Designing a nanobody against a Pseudomonas cupin domain-containing protein

The target is a cupin domain-containing protein from an unclassified Pseudomonas: MSNTIHFKRDEMVYSSYGGQPLNRAAICRLVGTDESQTMGAGIAYFDDISINWTVLYDELIVVLEGEFELVLGETTIAAKPGDVIWIPEKTPLAYSGKKAKVFYALYPVNWSN

The starting nanobody, numbered sequentially along its chain, is: QVQLQESGGGLVQAGGSLRLSCAVSGSVSSIVVMGWYRQAPGKQREFVASIFSDGSTNYRDSVKGRFTISRDNAKNTVYLQMNSLKPEDTAVYYCNALDYRSQGLTGDDGYWGQGTQVTVSS

Here is the predicted structure of the unmutated complex.
Amino acid sequence: MSNTIHFKRDEMVYSSYGGQPLNRAAICRLVGTDESQTMGAGIAYFDDISINWTVLYDELIVVLEGEFELVLGETTIAAKPGDVIWIPEKTPLAYSGKKAKVFYALYPVNWSN
Amino acid sequence: QVQLQESGGGLVQAGGSLRLSCAVSGSVSSIVVMGWYRQAPGKQREFVASIFSDGSTNYRDSVKGRFTISRDNAKNTVYLQMNSLKPEDTAVYYCNALDYRSQGLTGDDGYWGQGTQVTVSS
Repeated sequence: MSNTIHFKRDEMVYSSYGGQPLNRAAICRLVGTDESQTMGAGIAYFDDISINWTVLYDELIVVLEGEFELVLGETTIAAKPGDVIWIPEKTPLAYSGKKAKVFYALYPVNWSN
Repeated sequence: QVQLQESGGGLVQAGGSLRLSCAVSGSVSSIVVMGWYRQAPGKQREFVASIFSDGSTNYRDSVKGRFTISRDNAKNTVYLQMNSLKPEDTAVYYCNALDYRSQGLTGDDGYWGQGTQVTVSS
């Protein structure tokens, strides 16, 4: 059974991401398999780091703060607050940025199964 | 499956040293990062140190110069050498192992041990 949840900015708790110190890569997972059978969502933070990944999900990113960088092979997208990036499944990339905070949504939430 | 077992915790006076060990078993070839986290009562679990398969390391700023993470590949064991211990280092210390999929945004947090208590008296 699923309920509407209000995630207040002041109550969000971030944890280290990808084996990195909290101040270089952090995540606040908001909607996971406990909340949803379809979409996942959260907030991520990147500062002076590069996290290589090939997404196993479709992903939308909205930049909230700072400068988000998405590395796609030899191309780098530099995105500022308000920009939106669509990333289809199976895209090789690196997440990077300068004090970048982003909202992400993805499908399917159970991609790691 | 990966299983993690911590040891080496205990009671020590401020300024002292302890060495934590984390024995790793199971599907160890899939692990790309090993790390140590800690949690004091009533606080969020926090990052302490990590070591990547290429040997690179990362540390929480408050422990740099005092703590050293290392690994012994022959024993499938990761260590945390803790020197110059302070009362604020008192916590349960957890070993963590991350596989490749932990790089995904909603991926799991990897594998965790049961924790070992470190208590630093003033």

Every structure and every change in binding here is a computational prediction, unconfirmed by measurement.

1. The way I see it, V33→F/N58→T/G104→R is a large predicted loss for binding. In the starting design, V33 of CDR1 grazes the target's G18 and G19, N58 of CDR2 rests on its P21, and G104 of CDR3 lies near its Y17, R29, W53, Y57 and W111. The variant finds no reliable pose. Arginine may be too large for that aromatic enclosure, but we cannot blame any single replacement. The starting design remains the current lead.

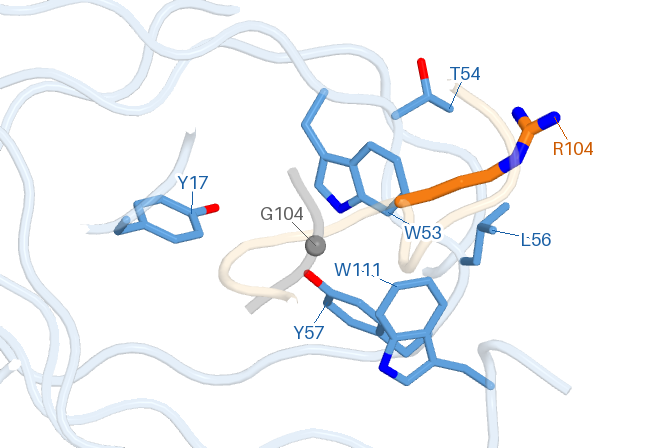
G104→R laid onto the earlier pose near the target's Y17, W53, Y57 and W111, with the old side chain gray, the new one orange and target residues blue. In every panel, a dashed line is a polar contact in that particular model; only those that persist from model to model count as bonds in the text.

2. The predicted affinity conferred by N58→V trails that of the current lead by a wide margin. The nanobody docks differently, and position 58 leaves the target's P21 for its P92. Valine, like the threonine we just tried, branches close to the backbone, a shape that may suit the surface around P21 poorly. We drop it.

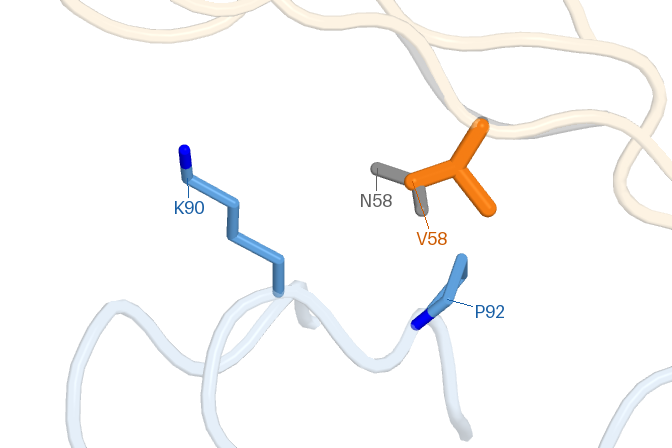
N58→V near the target's K90 and P92, with the old binder laid onto the new pose.

3. For D109→E, in CDR3, the computed effect on binding is favorable. Curiously, the aspartate forms a salt bridge with the target's R29, while the longer glutamate only brushes that residue in this model. Elsewhere, the binder's Q103 gains a hydrogen bond to the backbone of the target's G18, and its L105 loses a backbone hydrogen bond to the target's Y104. These contacts don't readily explain the gain. E109 goes into the current lead.

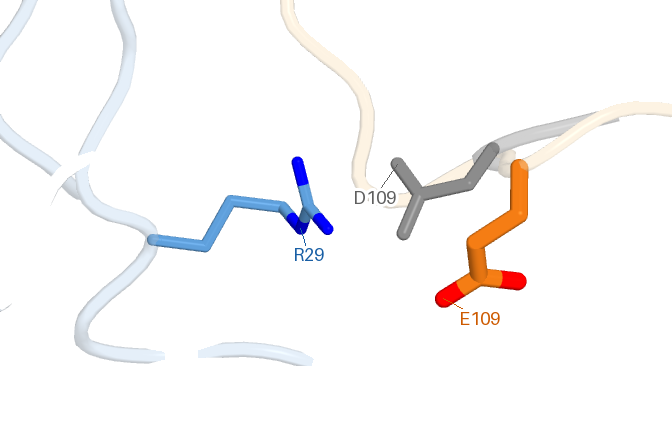
D109→E beside the target's R29.

4. For the Q103→F variant, the predicted strength of binding grows. This CDR3 position keeps its backbone hydrogen bond to the target's Y17 and still lies against I51 and W53, but trades the hydrogen bond to G18 for packing there. I infer that a nonpolar ring suits those greasy neighbors better than an amide does. The binder's S50 and L98 also settle against the target's G19 and G18, and its Y100 bonds to the target's T54, although its R101 and G107 lose touch with the target's W111 and R29, respectively. We carry F103 forward.

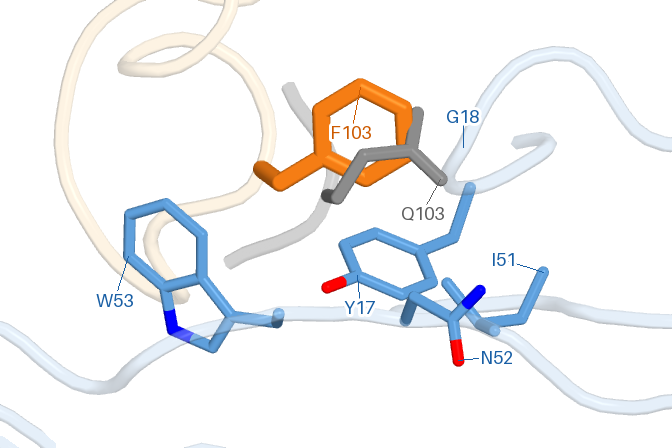
Q103→F among the target's Y17, G18, I51, N52 and W53.

5. As I read the predictions, N58→W/G104→A/T106→Y is a gain for binding. Tryptophan extends position 58 from the target's P21 onto Q20, R24 and I49. Position 104 gives up a backbone hydrogen bond to the target's R29, and its new methyl group nestles against W53, Y57 and W111. Tyrosine takes position 106 away from the target's G40 and L106 to lie along R29, G32, T33 and V109, hydrogen bonding to T33 and, through its backbone, to W111. The binder's R101 and D108 also pick up contact with that tryptophan, and its framework Q44 bonds to the target's S15. Broader packing plausibly explains the gain, but the credit is shared, and all three replacements enter the current lead.

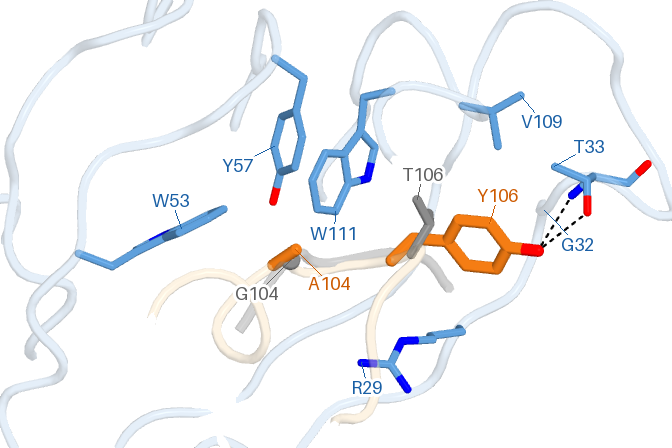
T106→Y and G104→A with the target's R29, G32, T33, W53, Y57, V109 and W111.

6. The modelled affinity conferred by G107→T falls short of the current lead's. The glycine backbone bonds to the target's S112, whereas threonine bonds through its backbone to R29 and leans on W111. Meanwhile the binder's Y106 loses its backbone bond to that tryptophan, and its D108 pulls away from it. This stretch of CDR3 may need the flexibility of glycine, which we keep.

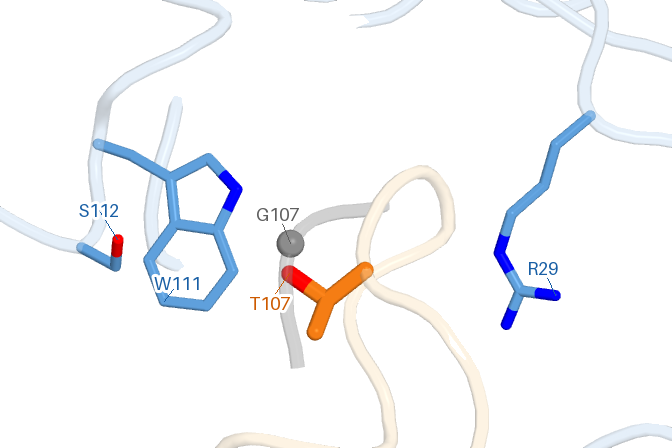
G107→T near the target's R29, W111 and S112.

7. For Y59→K, in CDR2, the predicted effect on binding is essentially nil. Tyrosine and lysine alike only skim the target's P21. Presumably this position is too peripheral for the swap from ring to charge to matter, and Y59 stays.

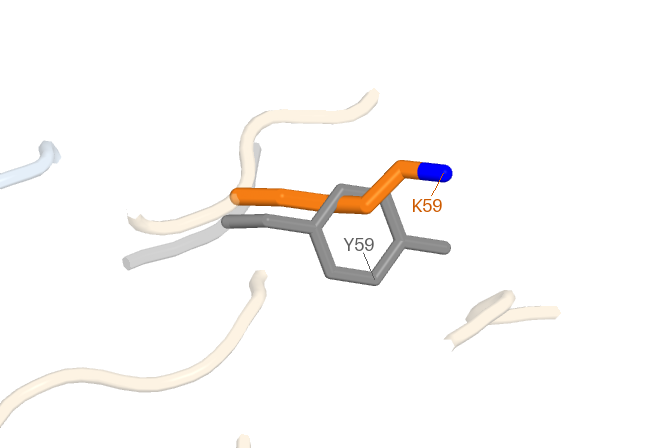
Y59→K, with no target residue close enough to be drawn.

8. For the S50→N variant, the computed strength of binding shrinks sharply. This CDR2 serine sits against the target's G19 and hydrogen bonds to its backbone. With asparagine, no convincing complex emerges. Asparagine can form hydrogen bonds too, so I suspect the trouble is its size, so close to the target's main chain. We keep serine.

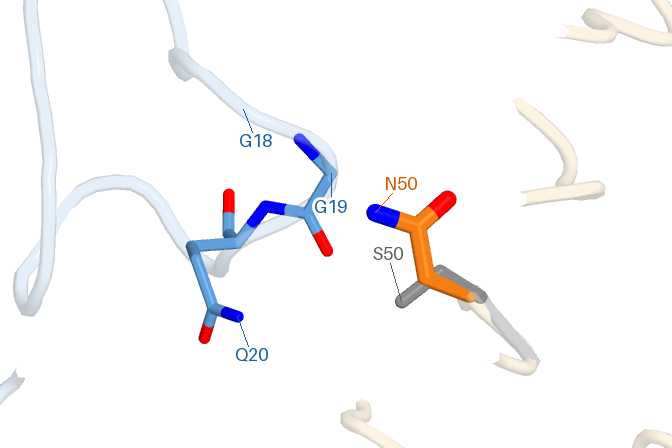
S50→N laid onto the earlier pose beside the target's G18, G19 and Q20.

9. To my eye, A104→I is a major loss for predicted binding. Alanine fits among the target's W53, Y57 and W111, but with isoleucine the model cannot place the nanobody confidently. Those rings would ordinarily welcome a hydrophobic neighbor, so there is probably room for little more than a methyl group. That would also fit the earlier variant carrying arginine here. Alanine stays.

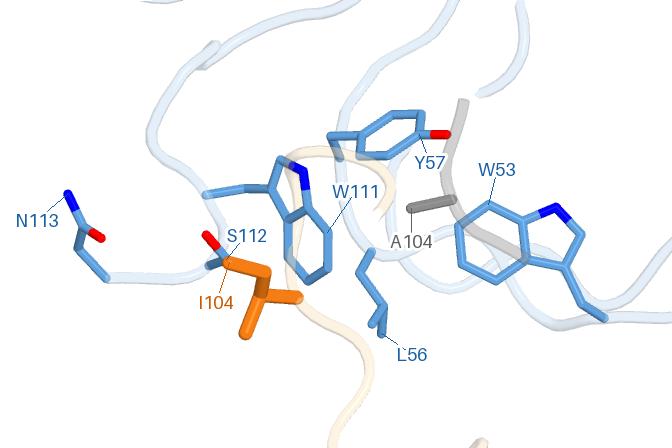
A104→I laid onto the earlier pose near the target's W53, L56, Y57 and W111.

10. The expected affinity conferred by Y100→R/R101→Y/Y106→I lags far behind that of the current lead. In the lead's CDR3, Y100 only grazes the target's W53 and L56, R101 lies on L56 and W111 and bonds to the backbone of S112, and Y106 reaches T33. The variant has no dependable pose. Isoleucine can supply neither the flat ring nor the hydroxyl of Y106, which makes it a suspect, though not an isolated one. We keep none of these.

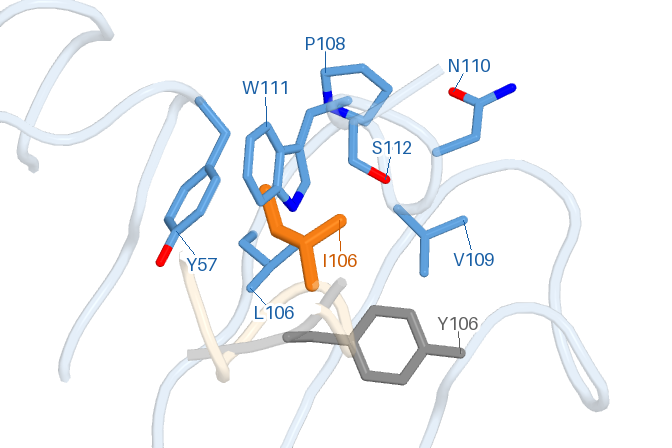
Y106→I laid onto the earlier pose near the target's Y57, L106, V109 and W111.

11. For R101→A/F103→W/L105→E, the modelled effect on binding is strongly unfavorable. Again there is no trustworthy pose. The lead's L105 is tucked among the target's Y17, I27, Y95 and Y104, with its backbone bonded to R29, Y57 and Y104, and burying a carboxylate there would probably be costly. But the variant also strips away the arginine side chain and enlarges the ring at 103, so the cause stays open. The current lead stands.

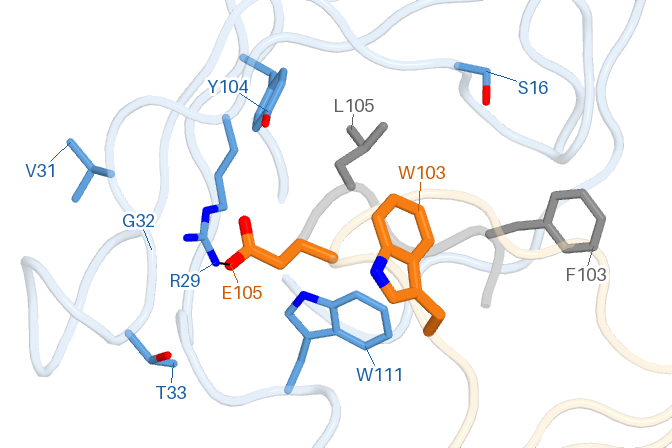
L105→E and F103→W with the target's S16, R29, T33, Y104 and W111.

12. For the F103→Q variant, which restores the original residue, the predicted strength of binding declines. Glutamine meets the same target residues, Y17, G18, I51 and W53, though the binder's L98, R101 and D108 slip off the target's G18, L56 and W111, respectively. Phenylalanine has now come out ahead in both directions, which suggests that the chemistry of the contact matters even when the partners are unchanged. We retain it.

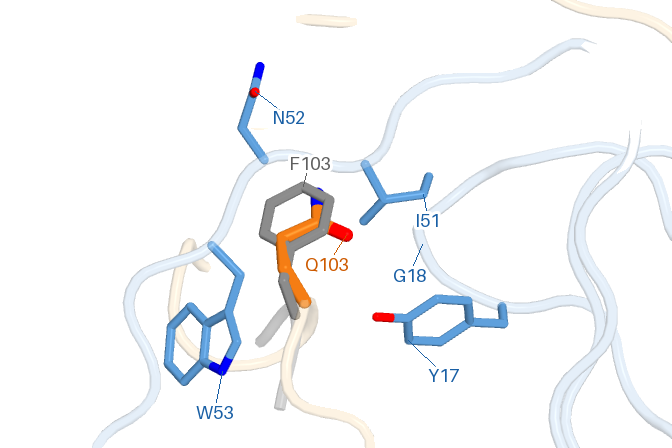
F103→Q among the target's Y17, G18, I51, N52 and W53.

13. On my reading, R101→K is a non-event for predicted binding. Lysine stays against the target's W111 but gives up L56 and the hydrogen bond to S112. The binder's Q44, Y106 and D108 also let go of the target's S15, R29 and W111, respectively. Apparently these contacts are dispensable, at least while a long, positive side chain occupies 101. With nothing gained, arginine stays.

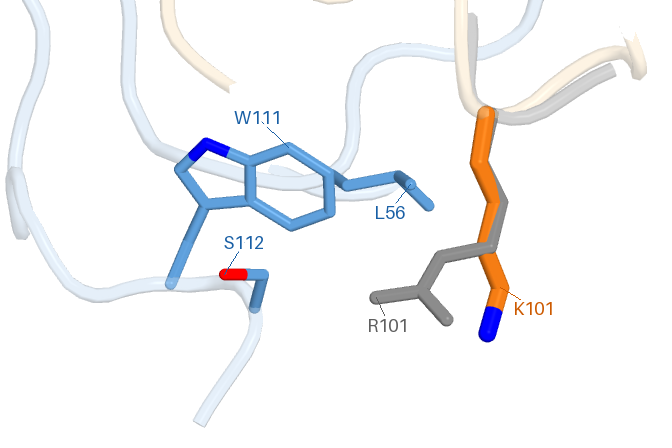
R101→K near the target's L56, W111 and S112.

14. The computed affinity conferred by L105→K is far below that of the current lead. This time the leucine is replaced alone, and that is enough to leave no credible pose. The pocket formed by the target's Y17, I27, Y95 and Y104 likely offers a charge too little compensation for leaving water, consistent with the variant that carried glutamate here. We keep L105.

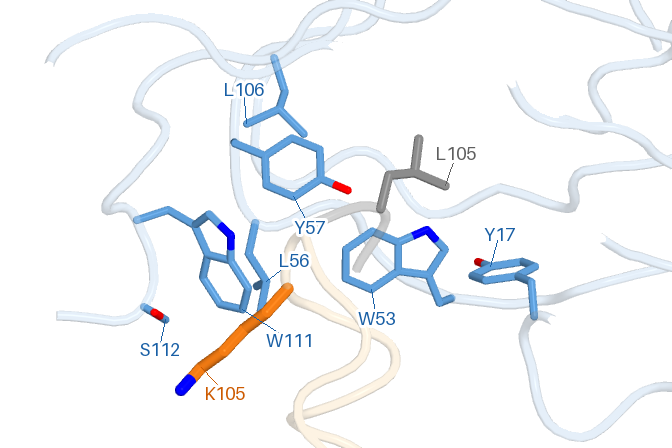
L105→K laid onto the earlier pose near the target's Y17, W53, Y57 and W111.

15. For W58→Y/Y59→V/R101→F, the predicted effect on binding is unfavorable. Tyrosine at 58 covers the target's Q20 and P21 but no longer reaches R24 or I49. Valine at 59 remains marginal. Phenylalanine at 101 keeps the target's L56 and W111 but loses the bond to S112, as lysine did without evident cost. The smaller ring at 58 may contribute to the loss, though the replacements cannot be separated. We take none forward.

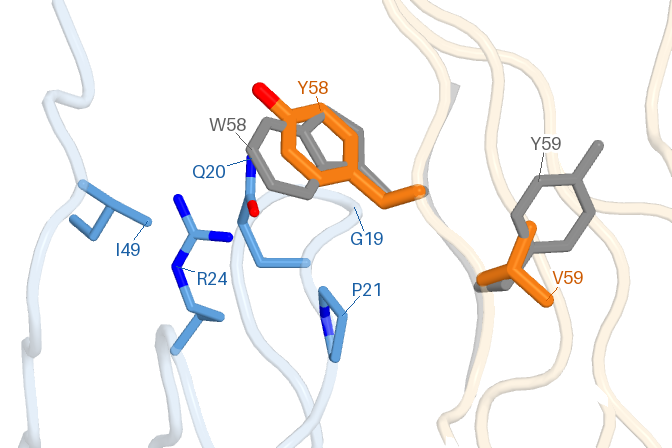
W58→Y and Y59→V with the target's G19, Q20, P21, R24 and I49.

16. For the S50→L variant, the expected strength of binding drops steeply. Leucine lacks the hydroxyl that can bond to the backbone of the target's G19, and the complex has no well-defined pose. Since polar and nonpolar replacements both fare badly, crowding seems the likeliest common cause. Serine stays.

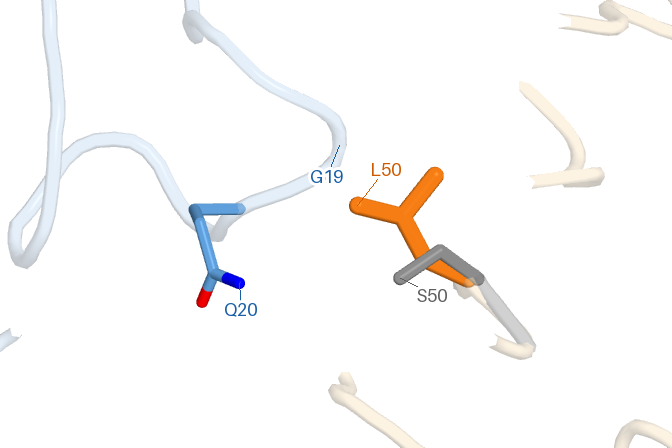
S50→L laid onto the earlier pose beside the target's G19 and Q20.

The best design overall is therefore variant 5, carrying N58→W/Q103→F/G104→A/T106→Y/D109→E. It is predicted to bind far better than the starting nanobody, with a confidently modelled interface.

Its sequence is: QVQLQESGGGLVQAGGSLRLSCAVSGSVSSIVVMGWYRQAPGKQREFVASIFSDGSTWYRDSVKGRFTISRDNAKNTVYLQMNSLKPEDTAVYYCNALDYRSFALYGDEGYWGQGTQVTVSS

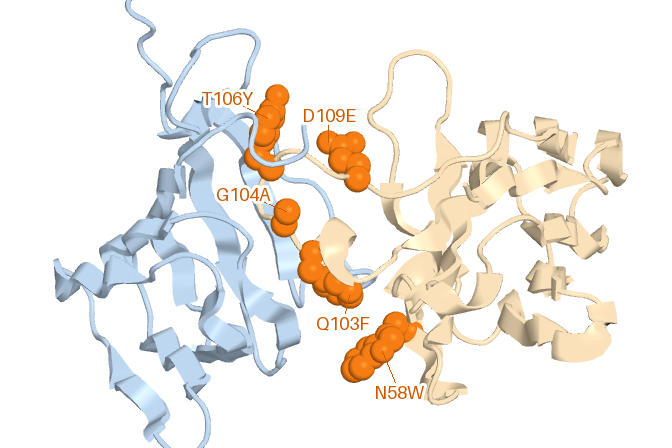
The whole final complex, with the target pale blue, the binder pale orange and the side chains that differ from the start as orange spheres.

So what does this target want from a binder? The predictions favor a CDR3 that fits closely into its aromatic, largely nonpolar site. That means phenylalanine at 103 against the target's I51 and W53, a very small residue at 104 among its W53, Y57 and W111, leucine at 105 in the pocket by its I27 and Y95, and glycine at 107. They also favor glutamate at 109, which forms a salt bridge with the target's R29 in the final model.

The other main patch is the target's loop from G19 to P21, held by the framework's F47 and by CDR2, where a small serine at 50 is preferred. Large aromatics at 58 and 106 broaden the interface, although their benefit appears only together and alongside A104. Positions 59 and 101 each tolerate lysine. What the predictions advise against is bulk at 50 or 104, charge at 105, valine at 58 and threonine at 107.